User: The target is a histidine phosphatase family protein from Mycobacteriales.

Target sequence: MKLIIIRHGETEWTVHRRYTGSTDLDLTPHGRGQASALAPLIDRMLSGHSARAISSPLGRATETAALALPGWPVTVDPLVSEYDYGDYEGLTKTQIDSLAPSWDIWRDGCAHGESTEAVGKRADSFLDAQPGTGDEAVVVVTHGHFSRILAARALGLTPESGRLFASITASISVIEDYHGERCVGRWNVDAALLPR

Starting antibody Fv, with heavy (HC) and light (LC) chains each numbered sequentially: VH: QVQLVQSGAEMKKPGASVKVSCKASGYTFTSYTIHWVRQAPGQGLEWMGWIYIEFNIKNYAQKFQDWVTMTRDTSINTAYMELRLRSDDTAVYYCARQDYRTLPYILPDWGQGTLVTVSS VL: DIQMTQSPSFLSASVGDRVTITCRASQGISNYLAWYQQKPGKAPKLLIYAASNLERGVPSRFGGSGSGTEFTLTISSLQPEDFATYYCQQDLYGRWTFGPGTKVEIK

Structure prediction before any mutation:
Amino acid sequence: MKLIIIRHGETEWTVHRRYTGSTDLDLTPHGRGQASALAPLIDRMLSGHSARAISSPLGRATETAALALPGWPVTVDPLVSEYDYGDYEGLTKTQIDSLAPSWDIWRDGCAHGESTEAVGKRADSFLDAQPGTGDEAVVVVTHGHFSRILAARALGLTPESGRLFASITASISVIEDYHGERCVGRWNVDAALLPR
Amino acid sequence: QVQLVQSGAEMKKPGASVKVSCKASGYTFTSYTIHWVRQAPGQGLEWMGWIYIEFNIKNYAQKFQDWVTMTRDTSINTAYMELRLRSDDTAVYYCARQDYRTLPYILPDWGQGTLVTVSS
Amino acid sequence: DIQMTQSPSFLSASVGDRVTITCRASQGISNYLAWYQQKPGKAPKLLIYAASNLERGVPSRFGGSGSGTEFTLTISSLQPEDFATYYCQQDLYGRWTFGPGTKVEIK
Repeated sequence: MKLIIIRHGETEWTVHRRYTGSTDLDLTPHGRGQASALAPLIDRMLSGHSARAISSPLGRATETAALALPGWPVTVDPLVSEYDYGDYEGLTKTQIDSLAPSWDIWRDGCAHGESTEAVGKRADSFLDAQPGTGDEAVVVVTHGHFSRILAARALGLTPESGRLFASITASISVIEDYHGERCVGRWNVDAALLPR
Repeated sequence: QVQLVQSGAEMKKPGASVKVSCKASGYTFTSYTIHWVRQAPGQGLEWMGWIYIEFNIKNYAQKFQDWVTMTRDTSINTAYMELRLRSDDTAVYYCARQDYRTLPYILPDWGQGTLVTVSS
Repeated sequence: DIQMTQSPSFLSASVGDRVTITCRASQGISNYLAWYQQKPGKAPKLLIYAASNLERGVPSRFGGSGSGTEFTLTISSLQPEDFATYYCQQDLYGRWTFGPGTKVEIK
């Protein structure tokens, strides 16, 4: 199964590096432009294969899906929602470090939110619900920490291995089978960096 | 048989909080989403949000996201909606069940509603 | 969010009349539309899903049609028990919006 992972476009909180979990924010005008620019890139990455689209329920993801996948039927799946940051919702890393010195989300999780292990379990539940055979691709519009953990779990790595995967807004990433192995085909592709 | 039984009517003052319960039976509670919908007297239905029970995932309508908290207790098959009340929050509050995995997204099962009256 | 409107807001009709209620979405929602009936003092009851499919147990006099931005609920021969308020609801992208309702009174 080909898995295409999209991180939603820019919001005001991504600009200011604020942890954005359950807070439902709109895309900025730039974020909407980013999302629209993904449409031809997704078409090329599919190369004529059939696909189905899944989005996080959060507005920044669904708006990205509407713009990146114009005319597609898109299902909403709560399992691909962002990491629940709990007490750290809306804070910057600097603010969190003042409250919890040496805090590391991958090791420690979020007080009154999720642990990295818990996010990994719901990533597993999502992956297990997808058909294991056929040529249909799955396009997932999701979030920064969830996309990294989803990739780690799709590759059979620990959820904490998500720390190894960088993520920018409106990026597109591909996990696919290569010579019988689940592999990263593309990671963190920015439409602005590619030729027309 | 699917049943959603809500807590009884409440009288509150502005600035107080209310916590409405919705006890589920007749199905696997953790496998479904619970929605909260309100209806002010003489007014239409207003969607407040949902909670997916198994993973405690919440999705609030933008209007309510600063005022409502949705929780659940899987040991007693009960969902909760907590709201910090303002003078215009008098309404009947409904819970409703949804299976998010199946299109179309519909609300076939509703609780009986809980009247919350806010008076100053 | 997607805004939903309904017309008329209120109507009065006789038993046996054909009644049509219209619902409009502020943007295309494909067929992700449902219709609910609510009688006084009761929770809403699902009538129609996916724009045109009758929920189990709903009388065949109810019908739904439309796609995109324009939808209708039709009651082909109004009965005394059809006195209620009718709501449309969209669920595109999992962010739910109800229409404002249409109150149907029977003379």

Advisor: All the structures and changes in binding here come from prediction, not measurement.

User: What does LC R95→D, in CDR-L3, do?

Advisor: Computed binding goes down sharply. The arginine forms a salt bridge with target D24, while the variant has no reliably predicted pose. Aspartate would turn that attraction into a meeting of like charges, which probably explains the loss.

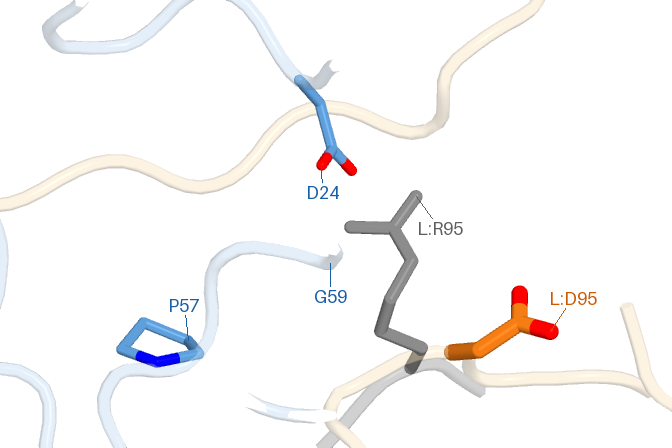
LC R95→D laid onto the earlier pose, with the old side chain gray, the new one orange and target D24, P57 and G59 blue. Dashes in these pictures mark polar contacts in a single prediction; a bond that most other predictions lack is treated as absent in the text.

User: And HC F55→D, in CDR-H2?

Advisor: It is computed to be very unfavorable. The phenylalanine lies against target L79, K121, R122 and S125, and with aspartate no convincing complex emerges. An acid might seem suited to lysine and arginine, but the ring probably uses their hydrocarbon stems, together with the leucine, as a nonpolar surface.

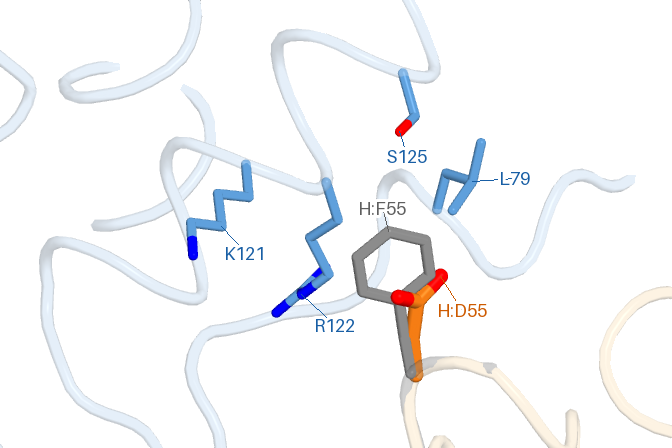
HC F55→D laid onto the earlier pose, beside target L79, K121, R122 and S125.

User: What about HC Y52→L, LC Y93→Q and LC R95→T together?

Advisor: The predicted effect is strongly negative. Beforehand, HC Y52 touches target P78, LC Y93 rests on the target helix at T62 and A66, and LC R95 pairs with target D24. The variant cannot be placed with confidence. Losing the salt bridge may contribute, but no single replacement can take the blame.

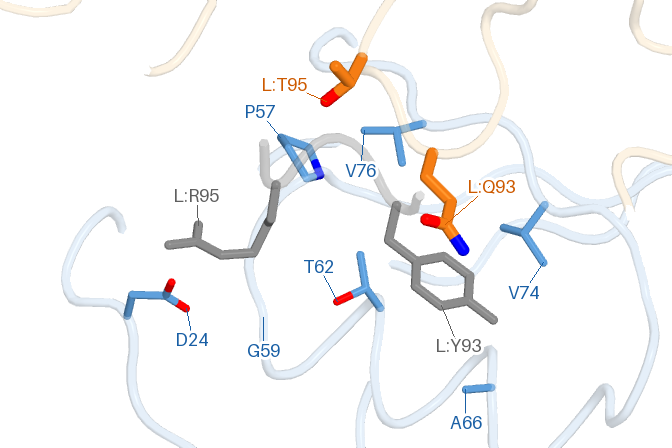
LC Y93→Q and LC R95→T near target D24, T62 and A66.

User: How does LC Y93→K fare alone?

Advisor: Computed binding falls steeply, so the starting antibody remains the working design. The ring that meets target T62 and A66 gives way to a flexible, charged chain, and the pose becomes uncertain. This largely nonpolar patch probably offers little compensation for burying a charge.

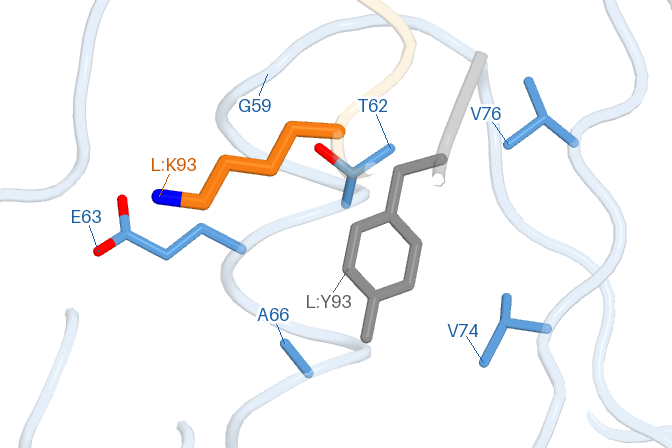
LC Y93→K with target T62, E63, A66 and V74.

User: What happens with HC W50→F, in CDR-H2?

Advisor: Computed binding goes up a great deal, and this becomes the working design. Phenylalanine keeps the tryptophan's contacts with target P57 and P78, and proline rings generally pair well with aromatic faces. HC Y52 also gains contact with target L79, suggesting that the smaller ring lets the neighboring surfaces settle closer.

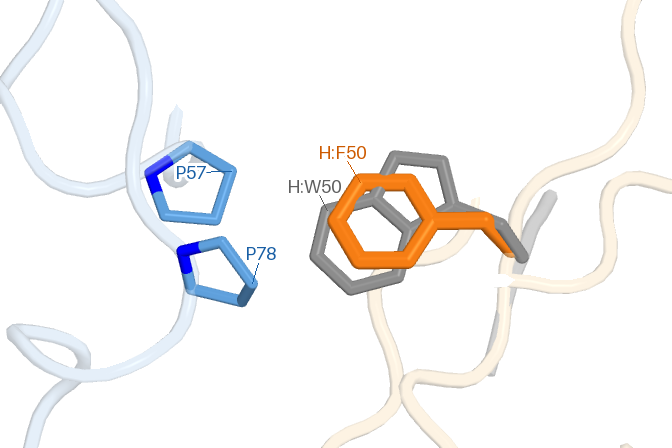
HC W50→F beside target P57 and P78.

User: And HC Y105→Q, in CDR-H3?

Advisor: The predicted effect is positive, and the replacement is carried forward. Like the tyrosine, glutamine lies along target T75 and V76 and hydrogen bonds to the V76 backbone. Elsewhere, HC N59 loses a hydrogen bond to the target P57 backbone, and LC Y93 loses touch with target T62. An amide suits an exposed strand backbone, but these contacts do not explain the gain.

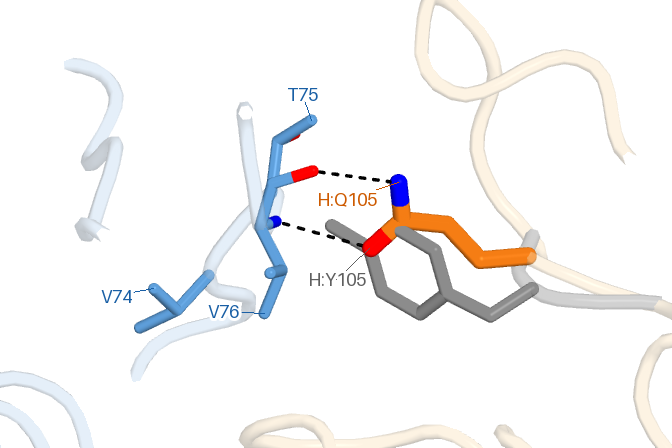
HC Y105→Q alongside target V74, T75 and V76.

User: What does LC Y32→W, in CDR-L1, do?

Advisor: It is computed to be unfavorable and is not kept. Either ring rests against target P73, so the larger one finds no new partner. The contacts leave the cause of the decline unclear.

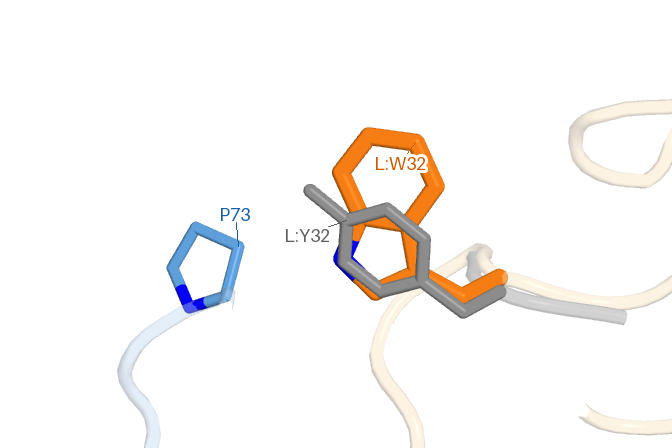
LC Y32→W next to target P73.

User: How about LC Y93→W?

Advisor: Computed binding goes down, and the tyrosine stays. In the working design it touches target A66 and V74, while tryptophan reaches T62 and A65 as well. The bulky indole may fit awkwardly between helix and strand despite covering more surface.

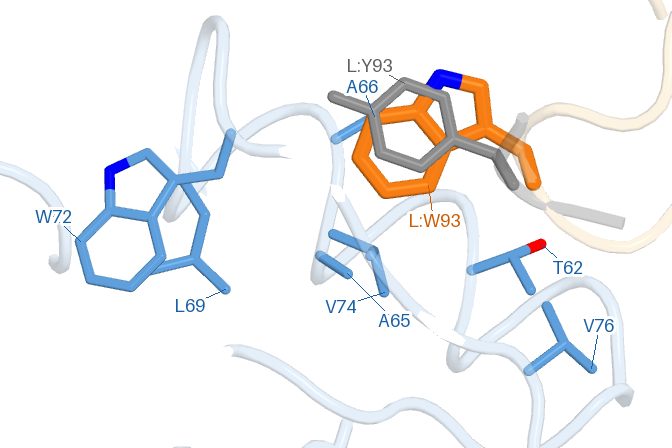
LC Y93→W among target T62, A65, A66 and V74.

User: What does HC F55→D do in the current working design?

Advisor: The predicted effect is again strongly negative. Without the ring against target L79, K121, R122 and S125, there is no dependable pose. The replacements at HC 50 and 105 evidently do not make up for it, and HC F55 stays.

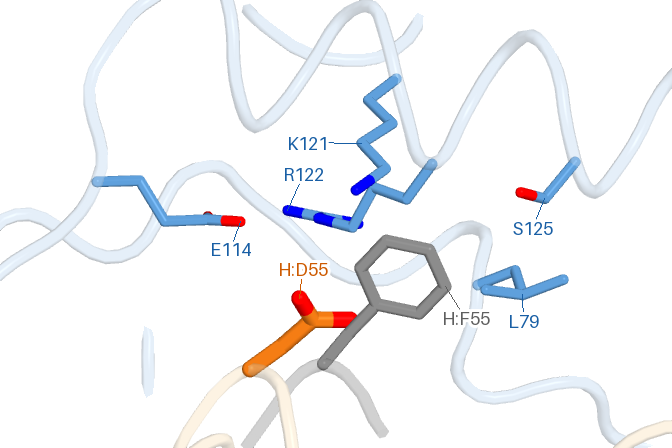
HC F55→D with target L79, K121, R122 and S125.

User: And HC N59→S, in CDR-H2?

Advisor: Computed binding is essentially unchanged, so the working design keeps asparagine. Both side chains touch target P57, and either small polar residue seems adequate there.

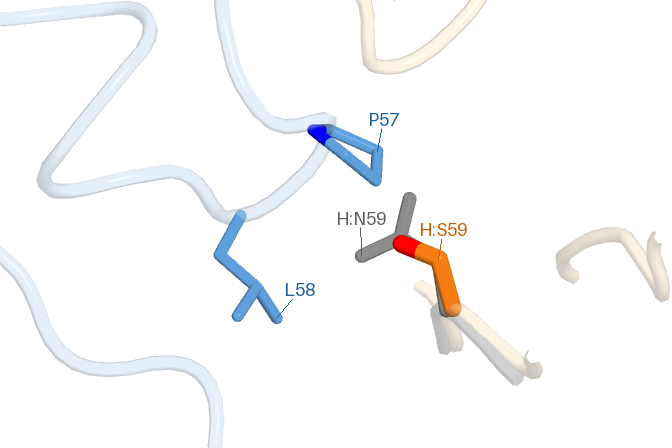
HC N59→S near target P57 and L58.

User: What about HC Q105→M?

Advisor: This variant is computed to be highly unfavorable and is set aside. Methionine still touches target V76 but loses the hydrogen bond to its backbone and the contact with T75. New hydrogen bonds appear from HC N59 to the target P57 backbone, LC Y32 to the target V74 backbone, and the LC Y93 backbone to target T62, without compensating. Tyrosine and glutamine both bond to target V76, so a polar tip probably matters here.

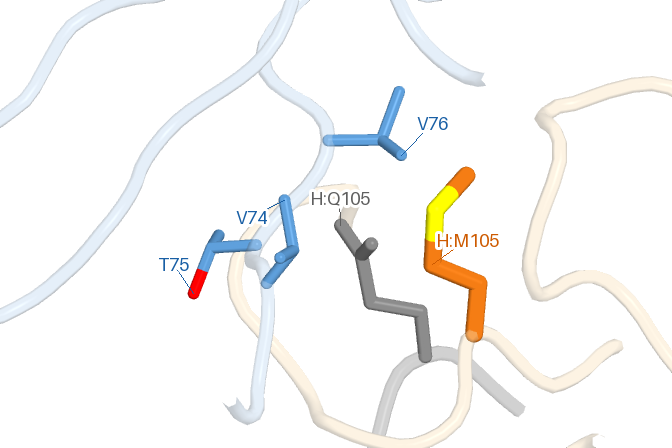
HC Q105→M alongside target V74, T75 and V76.

User: What comes of combining HC N59→S, LC L92→Y and LC Y93→I?

Advisor: Computed binding goes up, and all three enter the working design. HC S59 keeps the contact with target P57. LC L92 only grazes target W72, P73 and V74, and the tyrosine brushes G71 and W72 similarly lightly. LC I93 retains target A66 and V74 and adds T62 and A65, while HC Y100 loses contact with target L79.

Isoleucine reaches the same residues as tryptophan does, and its compact shape may suit them better, but this variant cannot assign the credit.

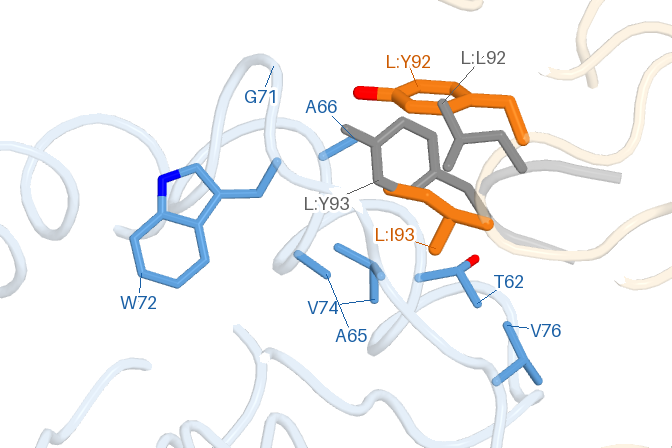
LC Y93→I and LC L92→Y with target T62, A65, A66, G71, W72 and V74.

User: What if HC S59→N restores the asparagine?

Advisor: The predicted effect is about neutral, and serine stays. Contact with target P57 persists either way, which points to the LC replacements as the source of the preceding gain.

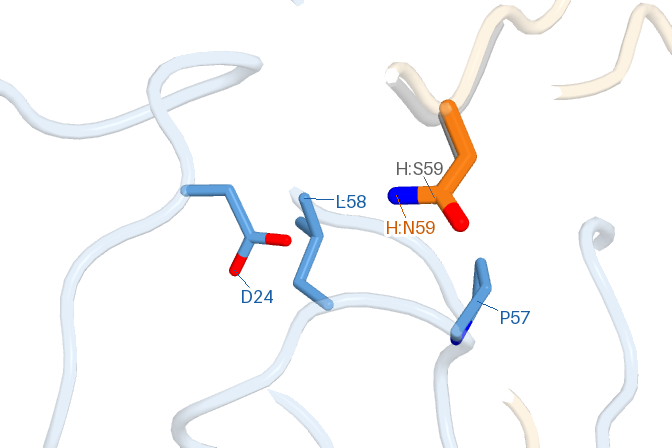
HC S59→N near target D24, P57 and L58.

User: And if LC Y92→L restores the leucine?

Advisor: Computed binding drops, so tyrosine is retained. Its glancing contact with target G71 and W72 gives way to a similarly faint one with W72, P73 and V74, and HC L103 loses contact with target P73 and V74. The tyrosine therefore seems to help indirectly, perhaps by positioning CDR-H3.

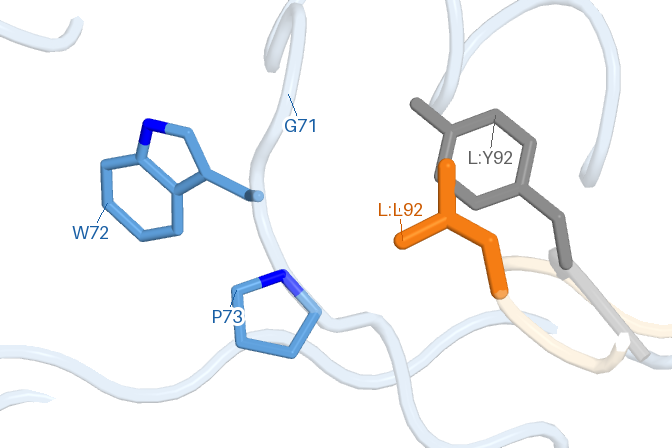
LC Y92→L beside target G71, W72 and P73.

User: How do HC I57→V, HC Y100→Q and LC R95→H fare together?

Advisor: The combination is computed to be very unfavorable, and the working design stands. HC I57 touches target P78, L79 and R122, but the shorter valine misses L79. HC Y100 lies against target D77 and P78, whereas glutamine finds no lasting partner. LC H95 hydrogen bonds to target T62 in place of the salt bridge to D24, and LC Y92 gains a hydrogen bond to the target W72 backbone. Any of the losses could contribute.

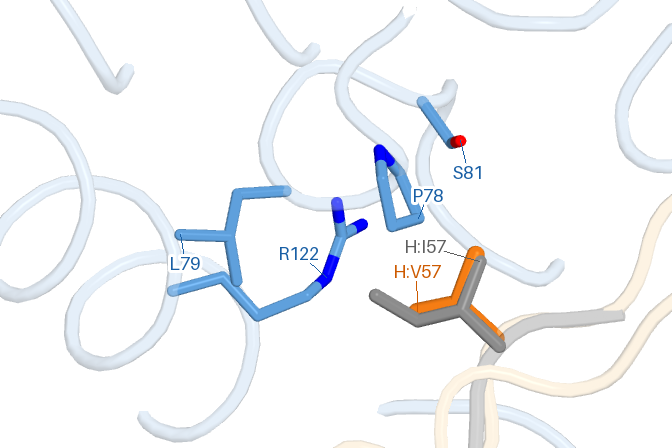
HC I57→V with target P78, L79, S81 and R122.

User: Which design comes out best overall?

Advisor: The one carrying HC W50→F, N59→S and Y105→Q with LC L92→Y and Y93→I. Its computed binding is far above that of the starting antibody, and its interface is predicted with confidence.

Its sequence is: VH: QVQLVQSGAEMKKPGASVKVSCKASGYTFTSYTIHWVRQAPGQGLEWMGFIYIEFNIKSYAQKFQDWVTMTRDTSINTAYMELRLRSDDTAVYYCARQDYRTLPQILPDWGQGTLVTVSS VL: DIQMTQSPSFLSASVGDRVTITCRASQGISNYLAWYQQKPGKAPKLLIYAASNLERGVPSRFGGSGSGTEFTLTISSLQPEDFATYYCQQDYIGRWTFGPGTKVEIK

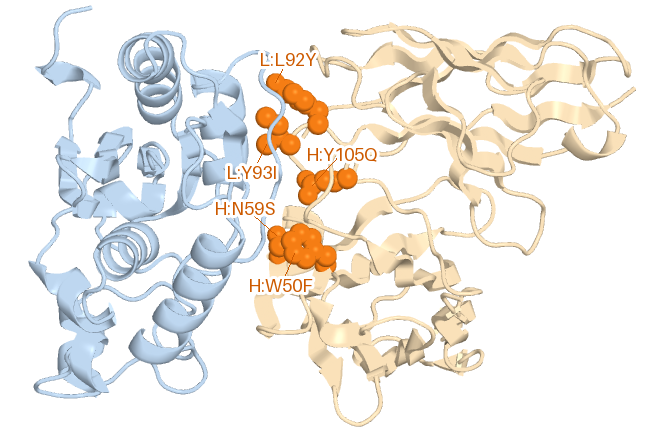
The whole final complex, with the target pale blue, the binder pale orange and side chains that differ from the start as orange spheres.

User: What does this target want from a binder?

Advisor: The predictions favor nonpolar contact around target P57, P78 and L79, supplied by HC F50, Y52, I57 and Y100, with HC F55 extending it to the helix at target K121 and R122. Phenylalanine is much preferred to tryptophan at HC 50, while HC 59 accepts serine or asparagine. HC 52, 57 and 100 change only in combinations, so their individual needs are less certain.

They also favor a hydrogen-bonding side chain, preferably glutamine, at HC 105 for the target V76 backbone, and arginine at LC 95 for target D24, which HC Q62 and Q65 also contact. Tyrosine is preferred to leucine at LC 92, and a compact hydrophobic residue appears to suit LC 93, though isoleucine is never tested alone.

The predictions argue against aspartate at HC 55 or LC 95, lysine at LC 93, methionine at HC 105, and tryptophan at LC 32 or 93. Extra bulk or added contacts alone do not reliably raise computed binding on this surface.